User: The target is a glutathione S-transferase from Gammaproteobacteria: MNNQPIRAEDLPRLTRLQELCKTLNAIEHLAKAKHDKVVYAGRIWRYADLVYLAYEYYVLAIPYGLKIDNFSQWLAAEQAILKQFNLPWPVATFNAATDNA

The starting minibinder is: MSEKERELTPEEEKEHLADLKALAKISILLEDKVEEDPENKKIQEILKEAMEAYEKVLSLVMIVYKNPKSPYEAFKFAKKNRKKFEKKYKEIQ

Structure prediction before any mutation:
Amino acid sequence: MNNQPIRAEDLPRLTRLQELCKTLNAIEHLAKAKHDKVVYAGRIWRYADLVYLAYEYYVLAIPYGLKIDNFSQWLAAEQAILKQFNLPWPVATFNAATDNA
Amino acid sequence: MSEKERELTPEEEKEHLADLKALAKISILLEDKVEEDPENKKIQEILKEAMEAYEKVLSLVMIVYKNPKSPYEAFKFAKKNRKKFEKKYKEIQ
């Protein structure tokens, strides 16, 4: 189902999921080269970071019915979540549709 | 078995993520120790075990998603390994 409204509780979750997706895509190489270091966004990332960020992404995505067979497909997963809200990748600003006075 | 398989509470999810973050920090610290003393096989073995635990964390996440079992097994595993590797890191300080 597409075009579900963004709730106030979705704002921090969707914001964090987008941030995680960007980082996971940038450091995905570490899944195949566990001893390497990746420089991204002014930081050094290790395989241990990849594992943690992948799990955080999974946990935060559960309410959106995430169905991942392979965690190396972060962009496809993120686009599937955003599609439920009729949003493109990436989103510049998430806005809640919560004003129900 | 008297324990009930269940979903994690929001509080347990936060604790789980904190334990995983701590494991990531410990593994990075172990990588630094290996770089400082690359011929120390004891530190290399500890790092290898920590990396295997992280691969298992990811595998458990995939198992929970594909398997109807509770995510509670992954939660317990992460907590146990955080305690284990915090202890091992202290032993090499």

Where do they meet?

Advisor: The binder's first two helices cover a largely helical target surface that includes Y47, A48, V51, Y52, Y55, Y58 and V59. Binder L17, L20, L58 and V61 supply hydrophobic contacts, while acidic side chains pair with target K34, K37 and R46. All structures and binding effects here come from computation, not experiment.

User: What does Y54I do?

Advisor: Predicted binding is improved, and this variant becomes the baseline. In helix 2, tyrosine rests against target A48 and V51; isoleucine keeps V51, while binder I28 picks up A48. A compact aliphatic side chain may let the helices settle more closely.

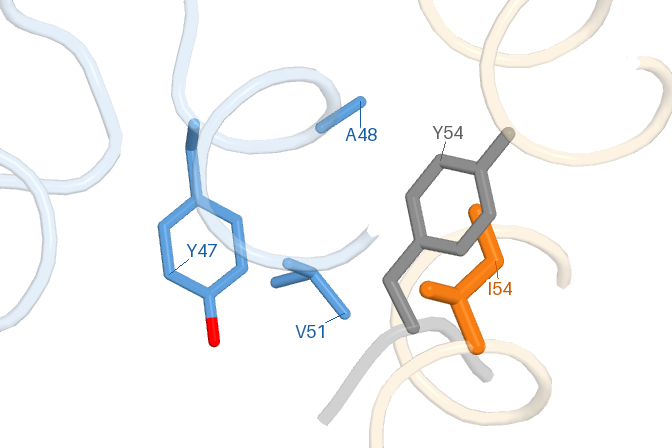
Y54I beside target Y47, A48 and V51, with the old side chain gray, the new one orange and target residues blue. These views use one predicted model apiece and draw its polar contacts as dashes; only those that persist from model to model count as bonds in the text.

User: And S27E?

Advisor: It reduces predicted binding. The helix 1 serine only grazes target A48, whereas glutamate presses against it. Binder M51 loses contact with target Y47, and binder E55 loses its hydrogen bond there, which may outweigh contacts gained elsewhere. S27 stays.

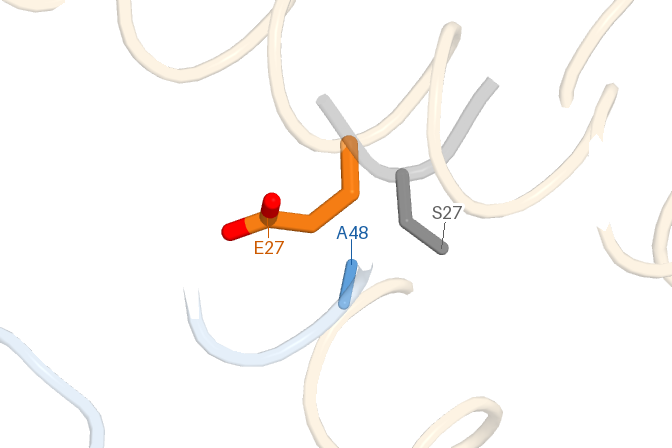
S27E beside target A48.

User: What about H16R/K21R/A24L?

Advisor: Predicted binding is greatly reduced. The original helix 1 residues meet target Y55, Y52 and A48, respectively, with H16 also forming a hydrogen bond. The variant cannot be placed reliably, so no single substitution can be blamed.

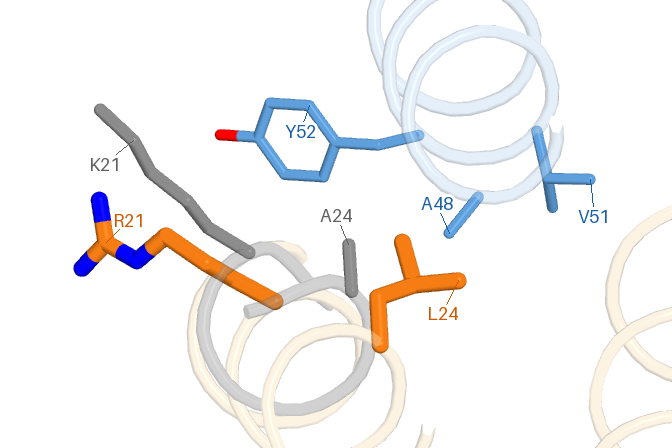
A24L and K21R near target A48, V51 and Y52.

User: How does Y65F fare?

Advisor: Predicted binding is reduced. This helix 2 tyrosine lies against target Y58, I62, L66 and K67; phenylalanine meets Y58 and I68. Binder H16 also loses its hydrogen bond to target Y55. The hydroxyl may help position the ring beside the target loop.

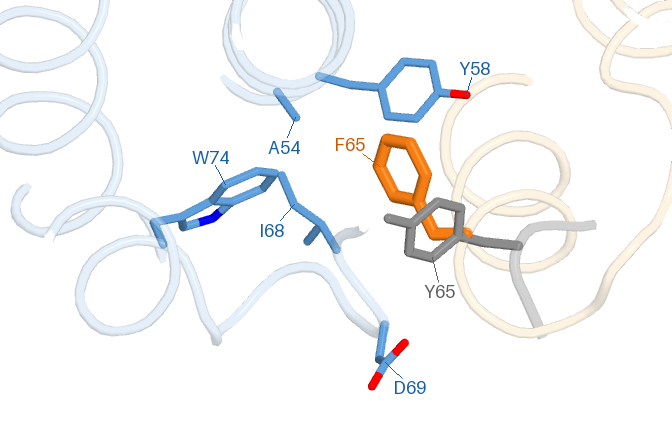
Y65F with target A54, Y58, I68, D69 and W74, the old binder overlaid on the new pose.

User: And E13I/L17N/A24F?

Advisor: This variant sharply reduces predicted binding. In the baseline's helix 1, E13 touches target V59, L17 touches E56 and V59, and A24 touches A48. No dependable arrangement emerges afterward, leaving the cause unresolved.

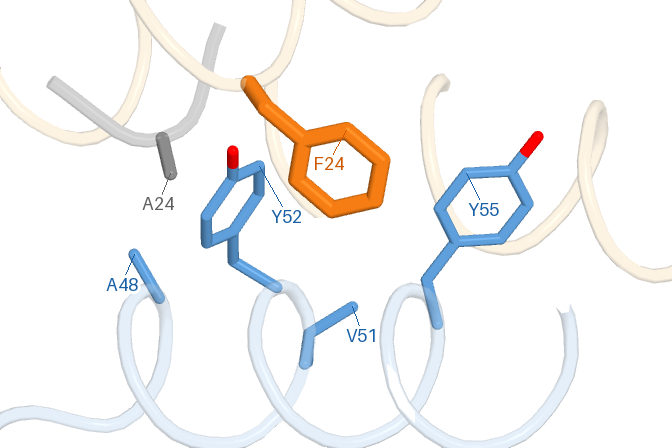
A24F near target A48, V51, Y52 and Y55.

User: What happens with L20I/K21F/A74I?

Advisor: Predicted binding is greatly reduced. Binder L20 and K21 share target Y52, L20 also meets Y55, and A74 in helix 3 brushes Y55. Reshaping the surface against these tyrosines could spoil the fit, but the variant's placement is too uncertain to tell.

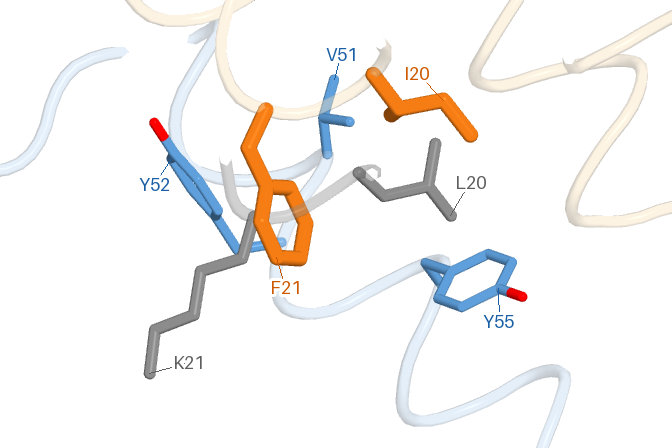
L20I and K21F beside target V51, Y52 and Y55.

User: And E31Q/D32L/V61W?

Advisor: Predicted binding is strongly reduced. The substitutions remove the helix 1 charges that pair with target R46 and put a large ring where binder V61 meets target Y55 and Y58. Lost attraction or crowding could be responsible; there is no trustworthy structure to distinguish them.

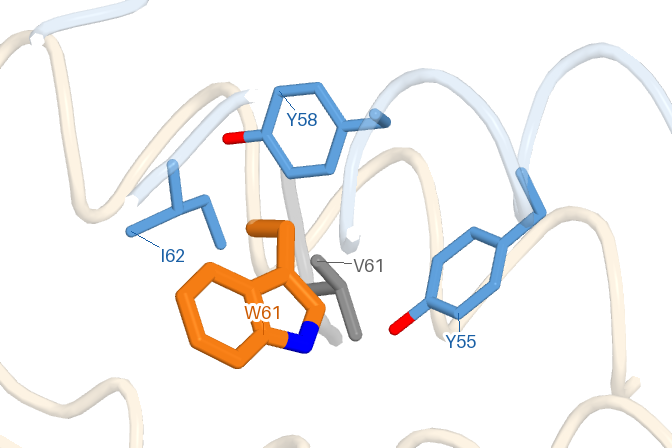
V61W near target Y55, Y58 and I62.

User: What does K21H/A24L/V57I give?

Advisor: Greatly reduced predicted binding. The original residues contact target Y52, A48 and Y55, respectively. Each replacement adds a ring or extra carbon, but the new contacts cannot be established.

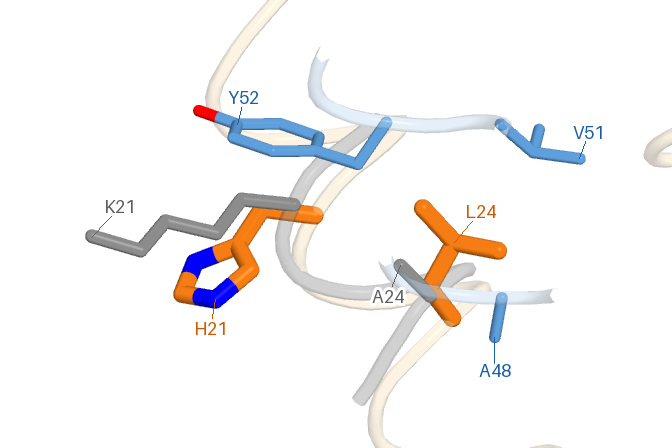
A24L and K21H beside target A48, V51 and Y52.

User: What about K21Y alone?

Advisor: Predicted binding is greatly reduced, and the binder has no well-defined placement. Lysine lies against target Y52, so its flexible stalk and terminal charge may suit that spot better than a rigid ring. This isolates position 21 as sensitive, and it may have contributed to the earlier combined losses.

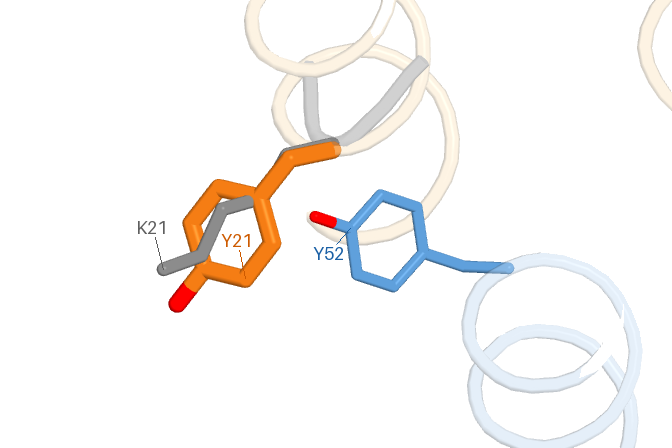
K21Y beside target Y52.

User: And A24Y/I28Q/I54M?

Advisor: Predicted binding is essentially unchanged, so the baseline stays. Binder Y24 keeps target A48, adds Y52 and hydrogen-bonds to D49. Q28 exchanges nonpolar contacts for hydrogen bonds with target R46 and D49, and M54 reaches target Y52 as well as V51. Contacts lost by binder E13, H16 and L20 may offset these gains. Position 24 can evidently hold a large residue in this setting.

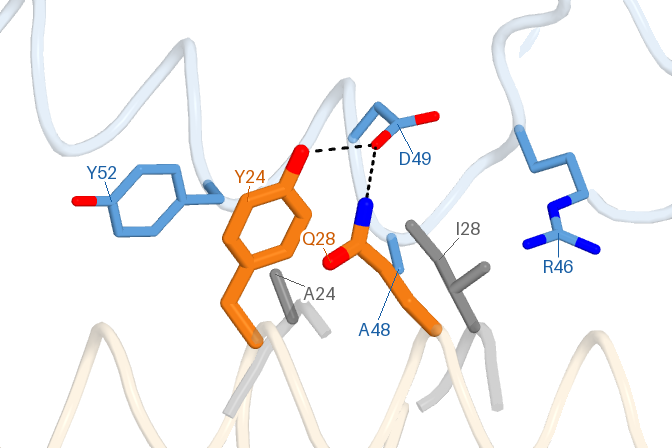
A24Y and I28Q with target R46, A48, D49 and Y52.

User: How does L20G/K21Q/E55V do?

Advisor: It sharply reduces predicted binding. Glycine removes the side chain against target Y52 and Y55, and glutamine replaces the sensitive lysine. In helix 2, valine cannot reproduce E55's salt bridge to target K34 or hydrogen bond to Y47. Any of these could matter, and the resulting geometry is uncertain.

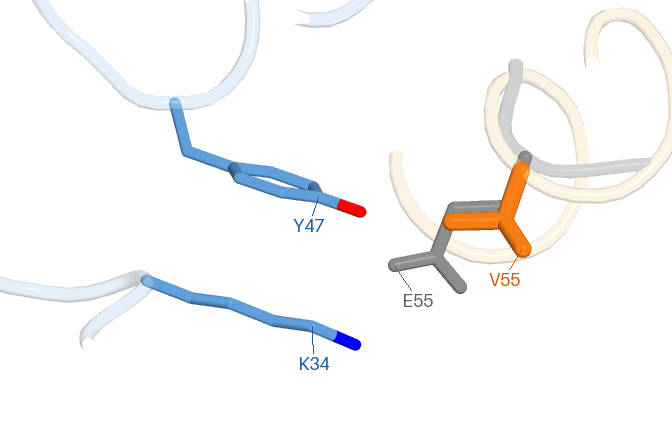
E55V near target K34 and Y47, the variant overlaid on the earlier design's pose.

User: And E5I/M62S/K66H?

Advisor: Predicted binding is greatly improved, making this the baseline. In the binder's opening loop, E5 has no stable partner, but isoleucine settles against target Y58 and I62. Binder E7, L8 and F75 gain contacts with target P63, I62 and Y55, respectively.

In helix 2, M62's contacts with target Y58 and D69, and K66's with D69, give way to glancing ones. Hydrophobic anchoring of the loop is a plausible reason for the gain, although the substitutions are not separated.

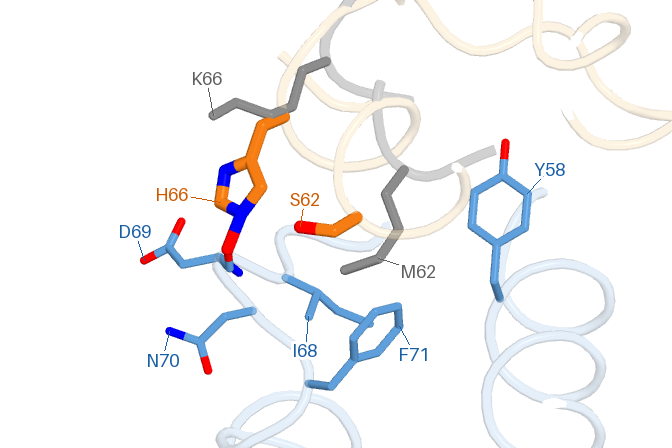
M62S and K66H with target Y58, I68, D69, N70 and F71.

User: What does E13R do?

Advisor: It reduces predicted binding. Both side chains touch target V59, but only glutamate forms a salt bridge with the target's own R13. The binder shifts, and its E7 and L8 lose their contacts. Replacing an attractive pair with like charges may contribute.

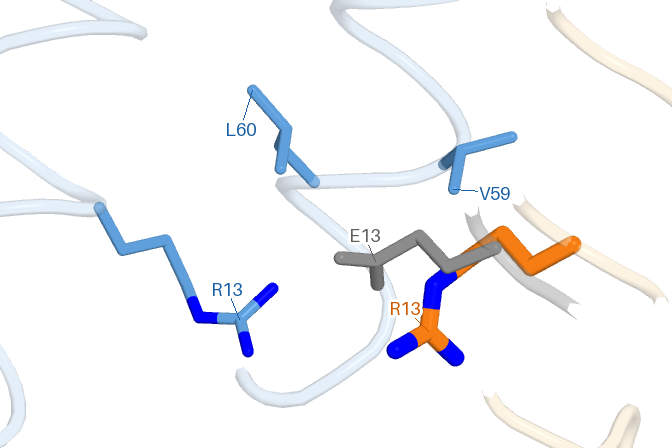
Binder E13R near target R13, V59 and L60.

User: And R6S?

Advisor: Predicted binding is greatly reduced. Serine actually sits more firmly against target I62 than arginine does, but its loop neighbors E7 and L8 lose their target contacts, as does binder F75. Arginine may support the loop's conformation; its own faint contact does not explain the result.

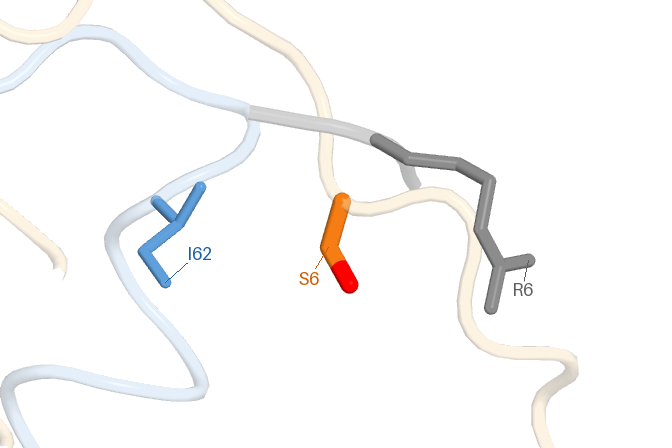
R6S beside target I62, the old binder overlaid on the new pose.

User: What about E13R/S62M/H66K?

Advisor: Predicted binding is reduced. Binder M62 makes fuller contact with target F71 than serine does, while K66, like histidine, only skims target D69. As with E13R alone, the salt bridge to target R13 and the contacts of binder E7 and L8 disappear.

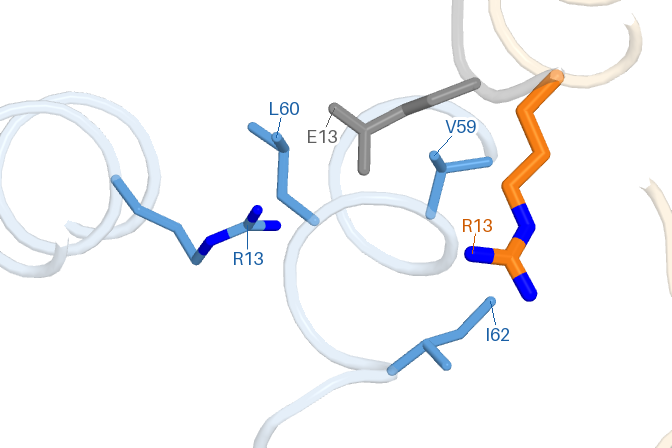
Binder E13R with target R13, V59, L60 and I62.

User: And E13R/S62M/P71E?

Advisor: This improves predicted binding and becomes the baseline. In helix 3, P71 only brushes target Y58, whereas glutamate lies against target Y55 and hydrogen-bonds to it. Binder M62 reaches target I68, N70 and F71.

The binder shifts, bringing its H16, L17 and L20 against target Y55, Y52 and V51, respectively, although position 13's salt bridge and the E7 and L8 contacts are lost. Comparison with the preceding variant points toward P71E, but position 66 also differs.

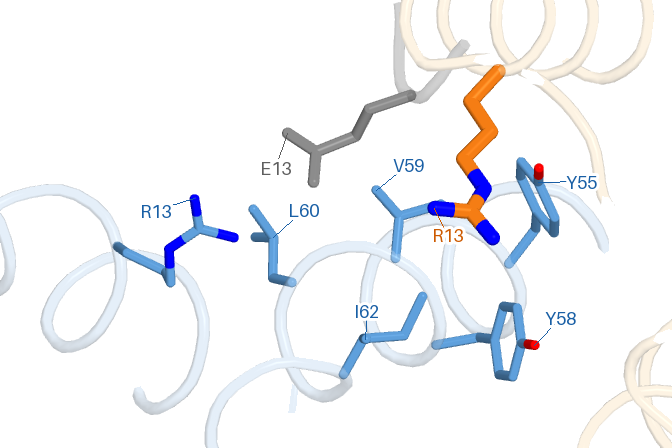
Binder E13R with target R13, Y55, Y58, V59, L60 and I62.

User: What does H66K do here?

Advisor: Predicted binding is about unchanged, and H66 stays. Histidine has no persistent partner, and lysine merely grazes target D69. This variant differs from E13R/S62M/H66K only by P71E, which supports crediting that glutamate in this background.

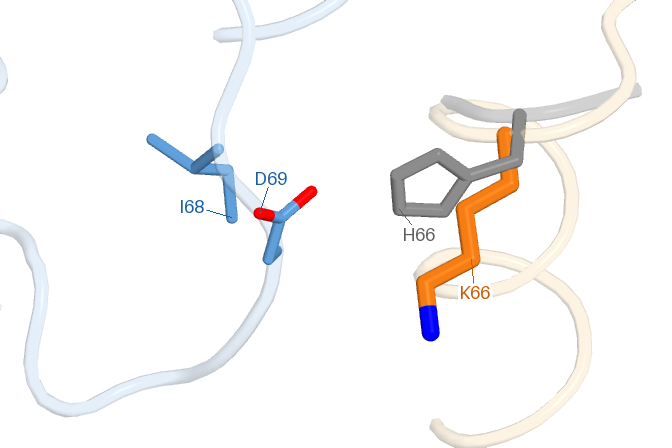
H66K beside target I68 and D69.

User: And L17Q/A24S/I28V?

Advisor: It leaves predicted binding roughly unchanged and is not carried forward. Binder Q17 trades leucine's contacts with target Y52, Y55 and E56 for a hydrogen bond to Y52's backbone. S24 keeps alanine's contacts and adds a hydrogen bond to target D49. V28 still meets target R46, though binder D32 loses its salt bridge there. The gains and losses appear to balance.

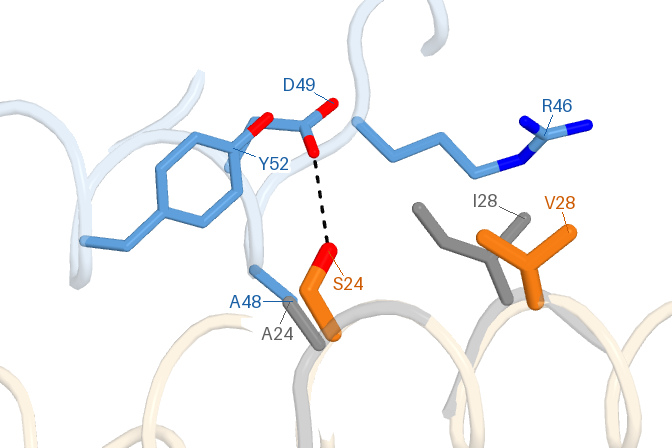
A24S and I28V with target R46, A48, D49 and Y52.

User: How does E31A/L58A/V64S fare?

Advisor: Predicted binding is greatly reduced. Binder L58 nestles among target Y47, L50, V51 and F71, while alanine only brushes Y52. A31 loses the salt bridge to target R46, and S64 leaves target Y58 to hydrogen-bond with K34, which loses its pairing with binder E55. Removing both hydrophobic and charged anchors probably rearranges the interface.

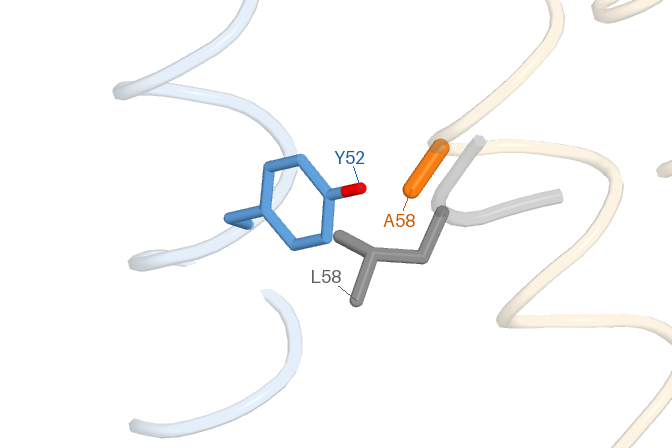
L58A near target Y52, the old binder overlaid on the new pose.

User: Which design is best overall?

Advisor: The one carrying E5I/E13R/Y54I/K66H/P71E, with methionine back at position 62. Its predicted binding is greatly improved over the start, and its interface is modelled with confidence.

Its sequence is: MSEKIRELTPEERKEHLADLKALAKISILLEDKVEEDPENKKIQEILKEAMEAIEKVLSLVMIVYHNPKSEYEAFKFAKKNRKKFEKKYKEIQ

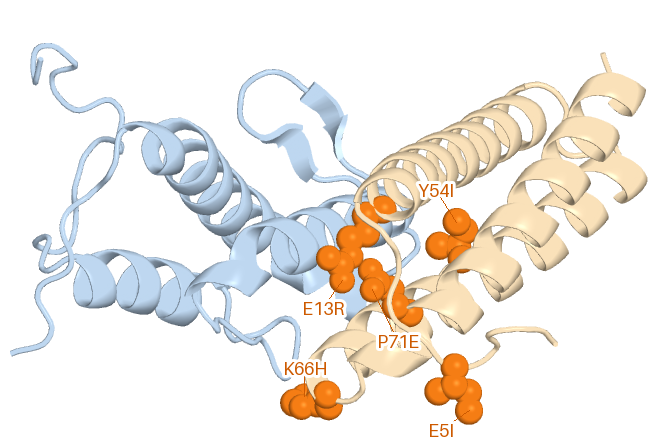
The final complex, with the target pale blue, the binder pale orange and side chains that differ from the start as orange spheres.

User: What does this target want from a binder?

Advisor: The predictions favor a hydrophobic center, with binder L20, I54, V57, L58 and V61 covering the target helix from Y47 to Y55, and M62 reaching the loop around target F71. Around it, they favor lysine at 21 against target Y52, tyrosine at 65 beside target Y58, and glutamate at 71 hydrogen-bonding to target Y55. Acidic binder residues 31, 32, 35 and 55 complement target R46, K37 and K34. In the opening loop, R6 matters and a hydrophobic residue at 5 probably helps.

Binder positions 17, 24, 28 and 66 tolerate some substitutions, depending on context. The predictions argue against R6S, K21Y, S27E, Y65F and E13R on its own, and against combinations that strip hydrophobic side chains and salt bridges together.